Scientist: The target is a transcriptional regulator with this sequence: MATTTASQRRAEARQEYDAFIAECPSRQVLDTIADKWVTLVLAALDGGPARYSQLSRQIAGVSQKMLTQTLRQLERDGLVDRTVTASVPVRVDYTLTPLGASLVAVIAPLKRWAEQHMPDVRSSRRRYDRRARDADRSPATRSD

The starting minibinder is: GADKVKDFLDVLKEDIRNGKISVLDSLFRLVYFIHKKREELNEEIIEVFKEMYDFLLEKAKNDELLYEMVLFSYKFYFEN

Predicted complex (target, then binder):
Amino acid sequence: MATTTASQRRAEARQEYDAFIAECPSRQVLDTIADKWVTLVLAALDGGPARYSQLSRQIAGVSQKMLTQTLRQLERDGLVDRTVTASVPVRVDYTLTPLGASLVAVIAPLKRWAEQHMPDVRSSRRRYDRRARDADRSPATRSD
Amino acid sequence: GADKVKDFLDVLKEDIRNGKISVLDSLFRLVYFIHKKREELNEEIIEVFKEMYDFLLEKAKNDELLYEMVLFSYKFYFEN
Repeated sequence: MATTTASQRRAEARQEYDAFIAECPSRQVLDTIADKWVTLVLAALDGGPARYSQLSRQIAGVSQKMLTQTLRQLERDGLVDRTVTASVPVRVDYTLTPLGASLVAVIAPLKRWAEQHMPDVRSSRRRYDRRARDADRSPATRSD
Repeated sequence: GADKVKDFLDVLKEDIRNGKISVLDSLFRLVYFIHKKREELNEEIIEVFKEMYDFLLEKAKNDELLYEMVLFSYKFYFEN
């Protein structure tokens, strides 16, 4: 009686949840934020609207190709809006959508973690690269 | 309504408890679900979402980075 009704409600909720998740791009979001340029662009736009040239200056090391591809991906994913203003020259502004802003809020602590621990990462990388060079220079150690 | 939102989130809680999904993955699912429900928010639904954030914070209490990610997401939606 009551158990059957509760069991029916849980089954219906499971079905609706599964259907929602099948259409949910949550795995695509994780793949998206794994891209370094995506995360840096989103962080730069957290401060407000920006033009392409402003983003290019703010994001050290990004090429025009990578920035263009990243902005197109973010616009396609609904995380960034691109607004064109008729002026001389034509002005293009990028802003976070509400979804994009919510994503930035989730990843902000991750960005802080990365900034705190990059010296450790660089140190580990240097040790690895040194060992690789030493192994290449010593025939007797190639076996291990 | 709020009952449907609660039922949906109870499924998500169950999957977390059973280890079917991580807390991090669950946070992204929650954010996406709130986004899809943004035009239907009312005080009752907001309270159900806040309860879900409390659940995630408890699950993340021993992982400082994850805890902060959950907390910042909460602040984005529910603090001015």

Colleague: The structures and binding effects here may be plausible, but all are predicted rather than measured.

Scientist: The first change is Phe76Ala, in the binder's fourth helix, where the ring rests against the target's Ala101, Ser102 and Ala105. What happens without it?

Colleague: Predicted affinity is lower, so the starting design remains our template. The variant cannot be placed reliably on the target, but those small residues probably leave a shallow surface that takes a large side chain to cover.

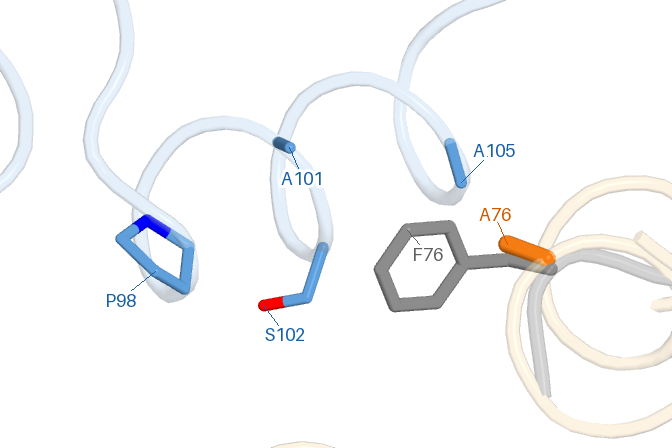
Phe76Ala is shown near target Ala101, Ser102 and Ala105, with the old side chain gray, the new one orange and target residues blue. Only one of the repeated predictions is pictured each time, with dashes for its possible hydrogen bonds; a bond that most other predictions lack is treated as absent in the text.

Scientist: Val31, in the binder's second helix, only grazes target Ser102 and Val106. What does Val31Ile do?

Colleague: It leaves predicted affinity about the same, and the template keeps valine. Isoleucine's extra carbon brings it against target Val106, but that small addition seems to count for little.

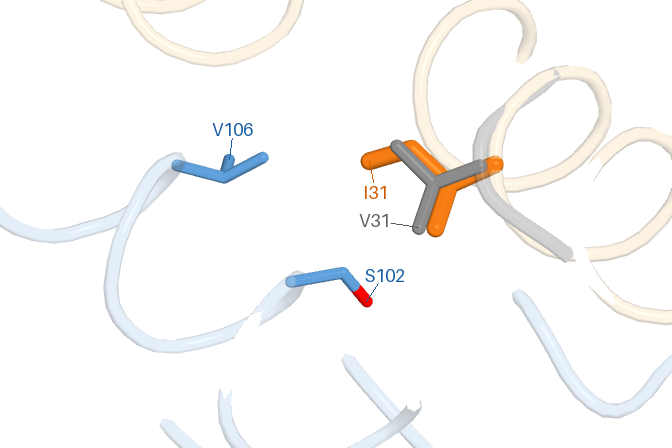
Val31Ile is shown beside target Ser102 and Val106.

Scientist: In the binder's first helix, Phe8 lies against target Tyr17 and Phe20. How about Phe8Ala?

Colleague: That is expected to hurt, so Phe8 stays. There is no dependable model of the new contacts. Presumably a methyl group cannot replace a ring nestled among the target's aromatic side chains.

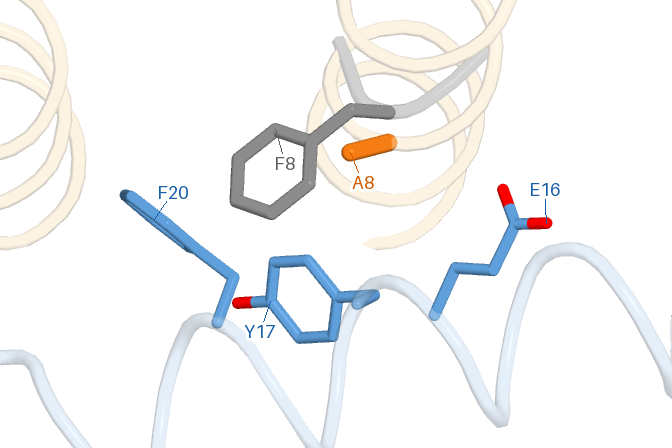
Phe8Ala is shown with target Glu16, Tyr17 and Phe20.

Scientist: The next variant combines Val11Gln and Leu65Met. Binder Val11, in the first helix, touches target Ala13, Arg14 and Tyr17, while Leu65, in the fourth, meets target Pro109, Leu110 and Trp113. How does it fare?

Colleague: Its predicted affinity is lower, and neither change is kept. How it sits on the target is uncertain. Glutamine's polarity or methionine's flexibility could weaken the packing, but the effects cannot be separated.

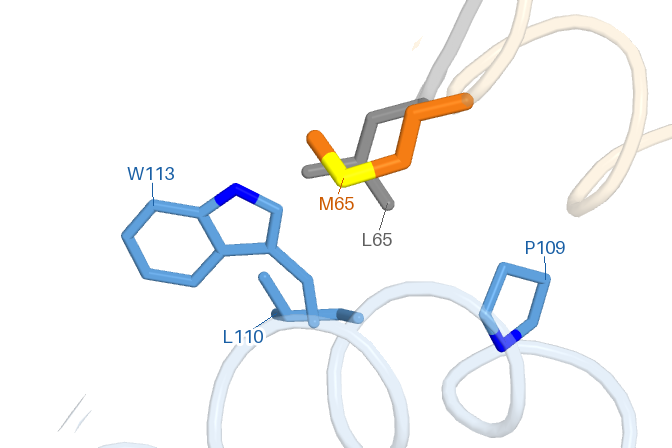
Leu65Met is shown against target Pro109, Leu110 and Trp113.

Scientist: What about Val11Tyr alone, facing the same Ala13, Arg14 and Tyr17 of the target?

Colleague: No real difference in affinity is expected, so valine stays. Tyrosine keeps those neighbors and hydrogen-bonds to the backbone of target Arg10. Elsewhere, target Tyr17 trades a hydrogen bond with binder Arg29 for one with binder Asp15, and binder Lys36 leaves target Phe20. The gains and losses may cancel.

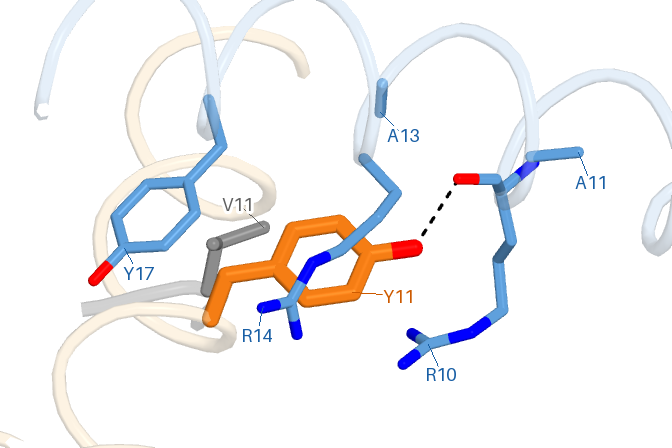
Val11Tyr is shown with target Arg10, Ala13, Arg14 and Tyr17.

Scientist: Now take Phe33Tyr with Phe72Met. The binder's Phe33, in the second helix, contacts target Phe20, and its Phe72, in the fourth, contacts target Pro109.

Colleague: Predicted affinity is higher, and this variant becomes the template. Both new residues keep the old partners, so the contacts don't explain the gain. Tyrosine adds a hydroxyl and methionine can adapt its shape, but neither can be credited individually.

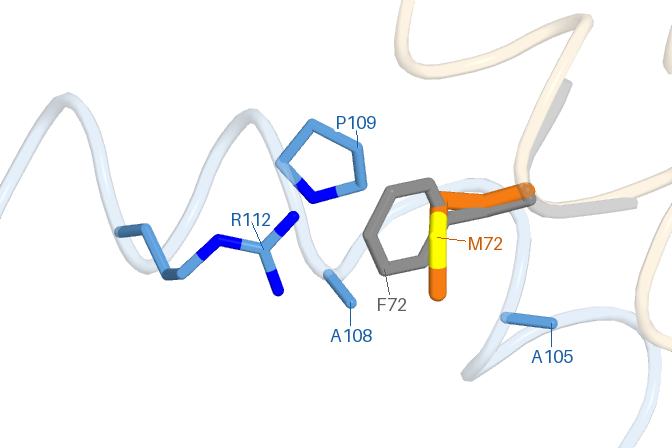
Phe72Met is shown near target Ala105, Ala108, Pro109 and Arg112.

Scientist: Phe28, in the binder's second helix, spans a hydrophobic patch of target Val29, Leu30, Ile33, Leu103 and Val106. What follows from Phe28Ile?

Colleague: The change is expected to help, and it joins the template. Isoleucine retains only target Val29 in this model, while binder Asp15 gains a hydrogen bond to target Tyr17. Perhaps the ring crowds the patch, and a smaller hydrophobic residue lets the helices settle together. Touching more residues need not mean fitting better.

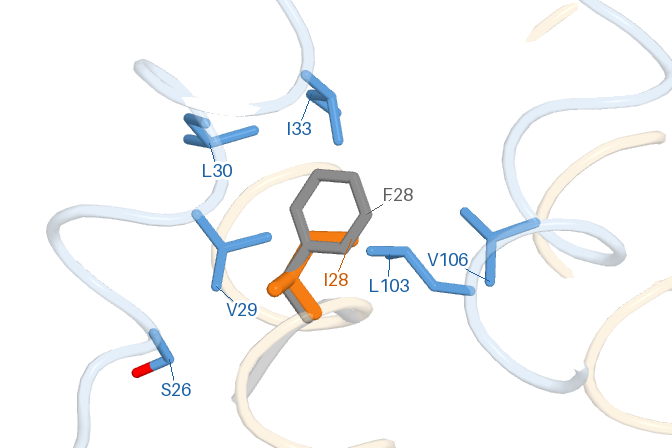
Phe28Ile is shown among target Val29, Leu30, Ile33, Leu103 and Val106.

Scientist: What about Asp15Pro together with Val31Thr? Asp15, in the binder's first helix, has that hydrogen bond plus a salt bridge to target Arg14. Binder Val31 lightly brushes target Leu99, Ser102 and Val106.

Colleague: Together they lower predicted affinity, and the template is unchanged. Proline loses both polar interactions and only skims target Tyr17, while threonine hardly reaches target Val106. Proline may also distort its helix, and threonine puts a hydroxyl in mostly nonpolar surroundings. Either could be responsible.

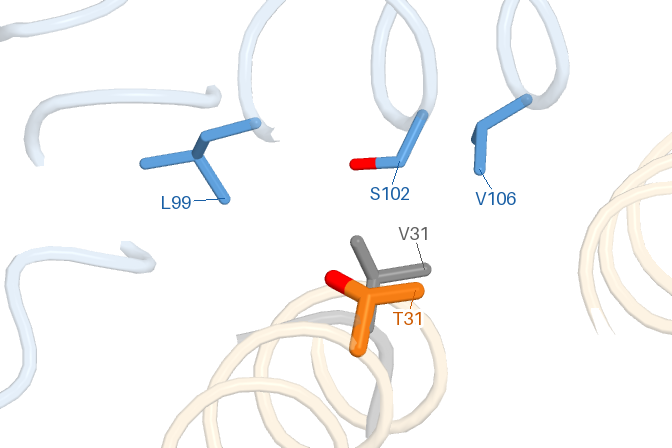
Val31Thr is shown with target Leu99, Ser102 and Val106.

Scientist: Asp7, in the binder's first helix, forms a salt bridge with target Arg9. Does Asp7Glu matter?

Colleague: Predicted affinity is essentially level, so aspartate remains. The longer glutamate keeps the bridge and also lies along Arg9, while binder Leu65 loses touch with target Trp113. Extra reach apparently offers little when the charges already meet.

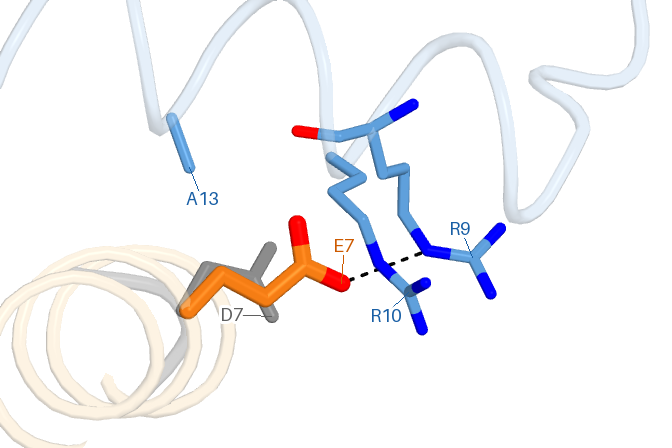
Asp7Glu is shown beside target Arg9, Arg10 and Ala13.

Scientist: Further along that helix, binder Leu12 leans on target Tyr17. What does Leu12Ala give?

Colleague: It gives higher predicted affinity, and Ala12 is carried forward. Alanine still touches Tyr17, although that tyrosine loses its hydrogen bonds to binder Asp15 and Arg29. The contacts offer no clear reason for the gain; possibly the smaller side chain leaves the target's ring more room.

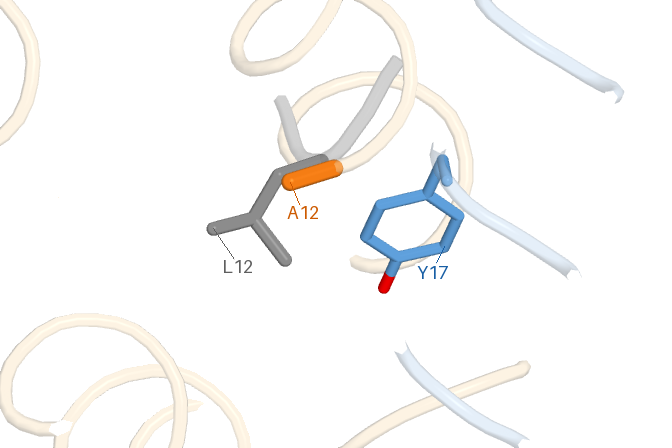
Leu12Ala is shown next to target Tyr17.

Scientist: Back at binder Asp7 and its salt bridge to target Arg9, how does Asp7His compare?

Colleague: It is expected to bind about as well as the template, which keeps Asp7. Histidine rests against Arg9 without the bridge. With glutamate also tolerated, this charge pair looks dispensable, perhaps because water competes for it.

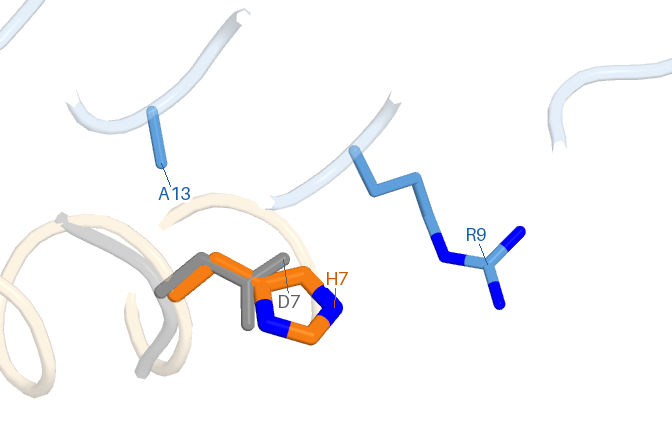
Asp7His is shown with target Arg9 and Ala13.

Scientist: Asp25, in the binder's second helix, sits against target Leu30. What is the effect of Asp25Ser?

Colleague: Affinity is predicted to be lower, so serine is not adopted. It makes only glancing contact with target Ser26 and Leu30. Even a charged residue can supply packing, and serine may simply be too short to do so here.

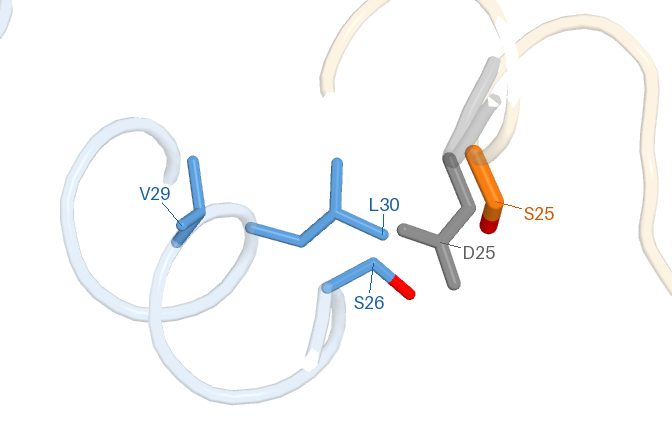
Asp25Ser is shown near target Ser26, Val29 and Leu30.

Scientist: The template's Met72 still lies against target Pro109. What happens with Met72Asn?

Colleague: This is expected to help, and Asn72 enters the template. Asparagine preserves the proline contact and adds a hydrogen bond to the backbone of target Ala105. That bond is the likely benefit, since a short polar side chain can suit a largely nonpolar surface when a backbone partner is within reach.

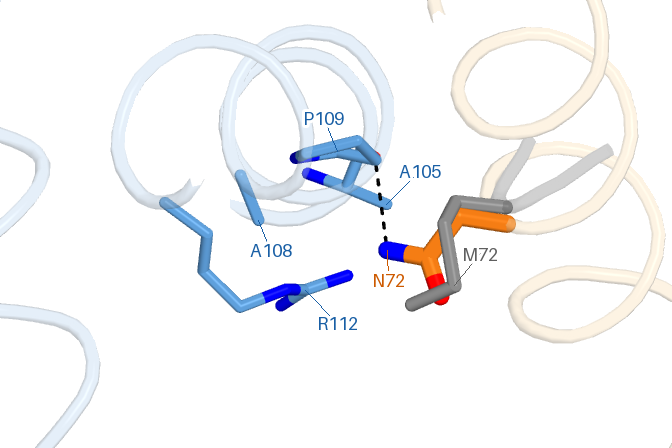
Met72Asn is shown with target Ala105, Ala108, Pro109 and Arg112.

Scientist: Arg29, in the binder's second helix, now touches target Ile21 and Ser26 and hydrogen-bonds to the serine. What if Arg29Asp reverses its charge?

Colleague: Predicted affinity hardly moves, and arginine stays. Aspartate also contacts Ile21 and hydrogen-bonds to Ser26. A serine hydroxyl can donate or accept a hydrogen bond, which may be why either charge serves.

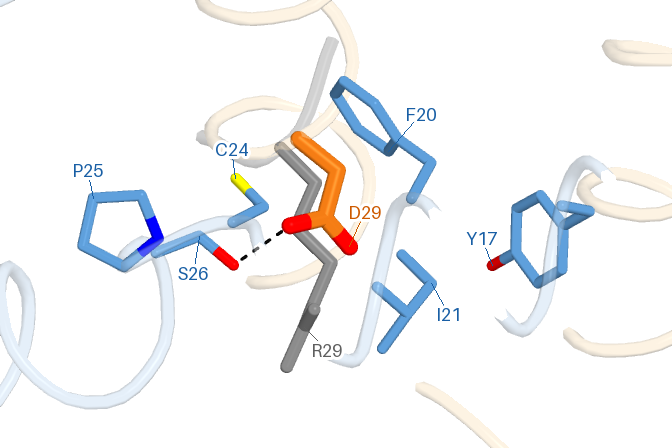
Arg29Asp is shown among target Tyr17, Phe20, Ile21 and Ser26.

Scientist: And Arg29Glu, replacing the same arginine against target Ile21 and Ser26?

Colleague: Again the predicted effect is neutral, leaving the template as it is. Glutamate keeps those contacts, including the hydrogen bond, and reaches target Cys24 too. The site seems indifferent to charge and length among these polar residues.

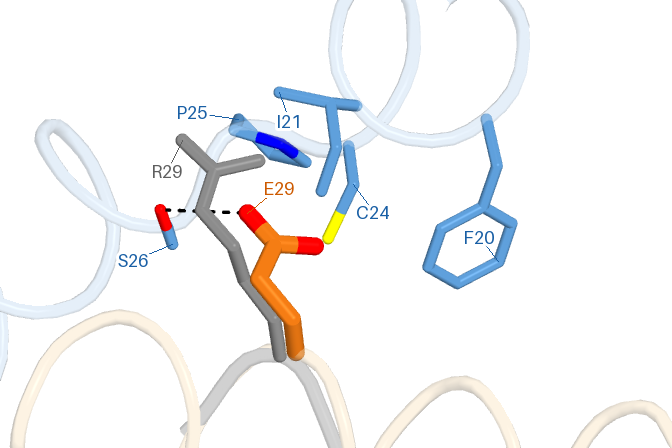
Arg29Glu is shown beside target Ile21, Cys24 and Ser26.

Scientist: In the current template, Val31 fits against target Ser102 and Leu103. How does Val31Asp do?

Colleague: Predicted affinity is far lower, so valine is retained. Aspartate touches Ser102 and hydrogen-bonds to it, but the Leu103 contact disappears, and binder Leu65 parts from target Trp113. The bond probably cannot repay the cost of stripping water from a charge in this greasy spot. That fits the earlier tolerance of isoleucine.

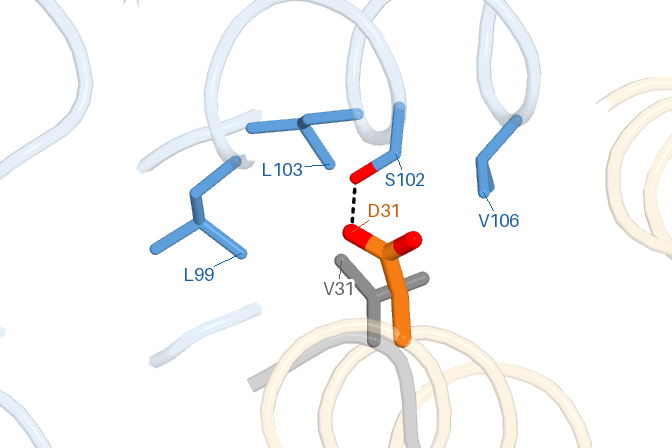
Val31Asp is shown among target Leu99, Ser102, Leu103 and Val106.

Scientist: Asp3, near the start of the binder's first helix, has no lasting contact with the target. What about Asp3Gln?

Colleague: It is expected neither to help nor to hurt, and it is left out. Glutamine only just reaches target Arg9, so the position is probably too peripheral to matter much.

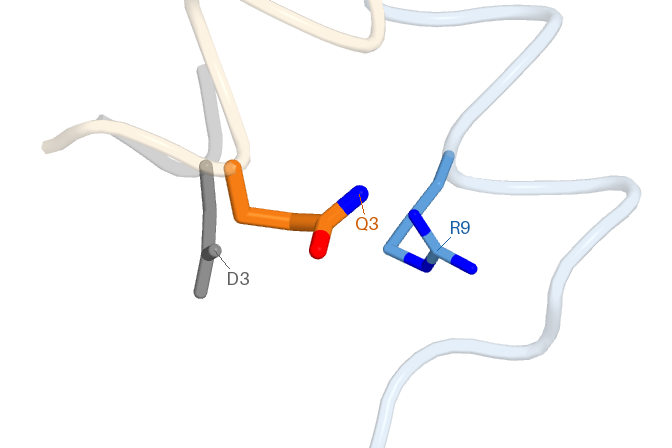
Asp3Gln is shown near target Arg9.

Scientist: Binder Leu65 lies across target Pro109, Leu110 and Trp113. What does Leu65Val do?

Colleague: The shorter side chain lowers predicted affinity, so leucine stays. Valine still meets Leu110 and Trp113 but misses Pro109, and binder Val31 loses its contact with target Ser102. Leucine's reach likely matters, and valine is also less favorable in a helix.

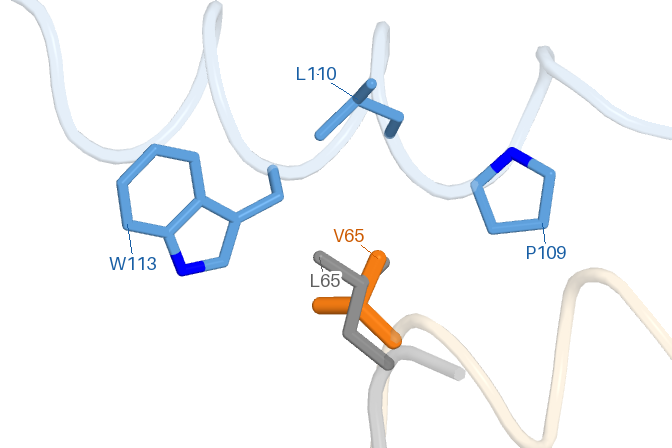
Leu65Val is shown against target Pro109, Leu110 and Trp113.

Scientist: Which design comes out best overall?

Colleague: The template carrying Leu12Ala, Phe28Ile, Phe33Tyr and Phe72Asn, the last by way of methionine. Its predicted affinity is far higher than the starting design's, and its sequence is: GADKVKDFLDVAKEDIRNGKISVLDSLIRLVYYIHKKREELNEEIIEVFKEMYDFLLEKAKNDELLYEMVLNSYKFYFEN

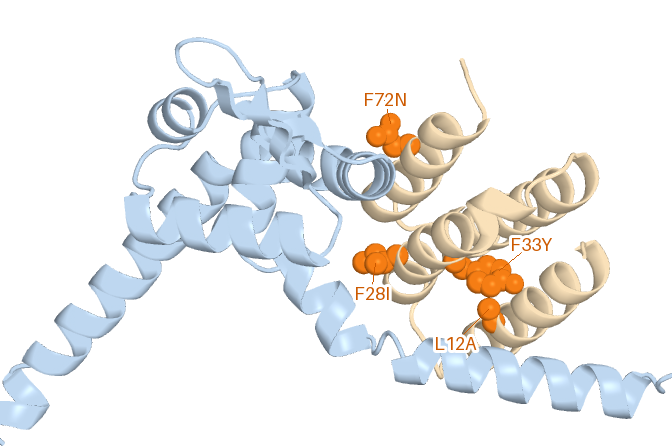
The final complex is shown with the target pale blue, the binder pale orange and the side chains that differ from the start as orange spheres.

Scientist: So what does this target want from a binder?

Colleague: The predictions favor hydrophobic contacts sized to each site. On the binder, that means aromatic Phe8 against target Tyr17 and Phe20, Phe76 over target Ala101, Ser102 and Ala105, and Leu65 spanning target Pro109, Leu110 and Trp113. Smaller residues are preferred at binder position 12, with alanine beside target Tyr17, and position 28, where isoleucine meets target Val29 and Ile33 in the final model. Binder position 31 suits valine or isoleucine.

Among polar residues, the predictions favor binder Asn72, bonded to the backbone of target Ala105, and aspartate over serine at binder position 25. Binder positions 3, 7 and 29 accept the polar alternatives tried, and position 11 takes valine or tyrosine. Binder Tyr33 rests on target Phe20, though its own contribution is unresolved.

The changes to avoid, as predicted, are cutting binder Phe8 or Phe76 down to alanine, shortening its Leu65 or Asp25, and above all placing a negative charge at its position 31. Proline at binder position 15 is also suspect, though it appears only alongside another change.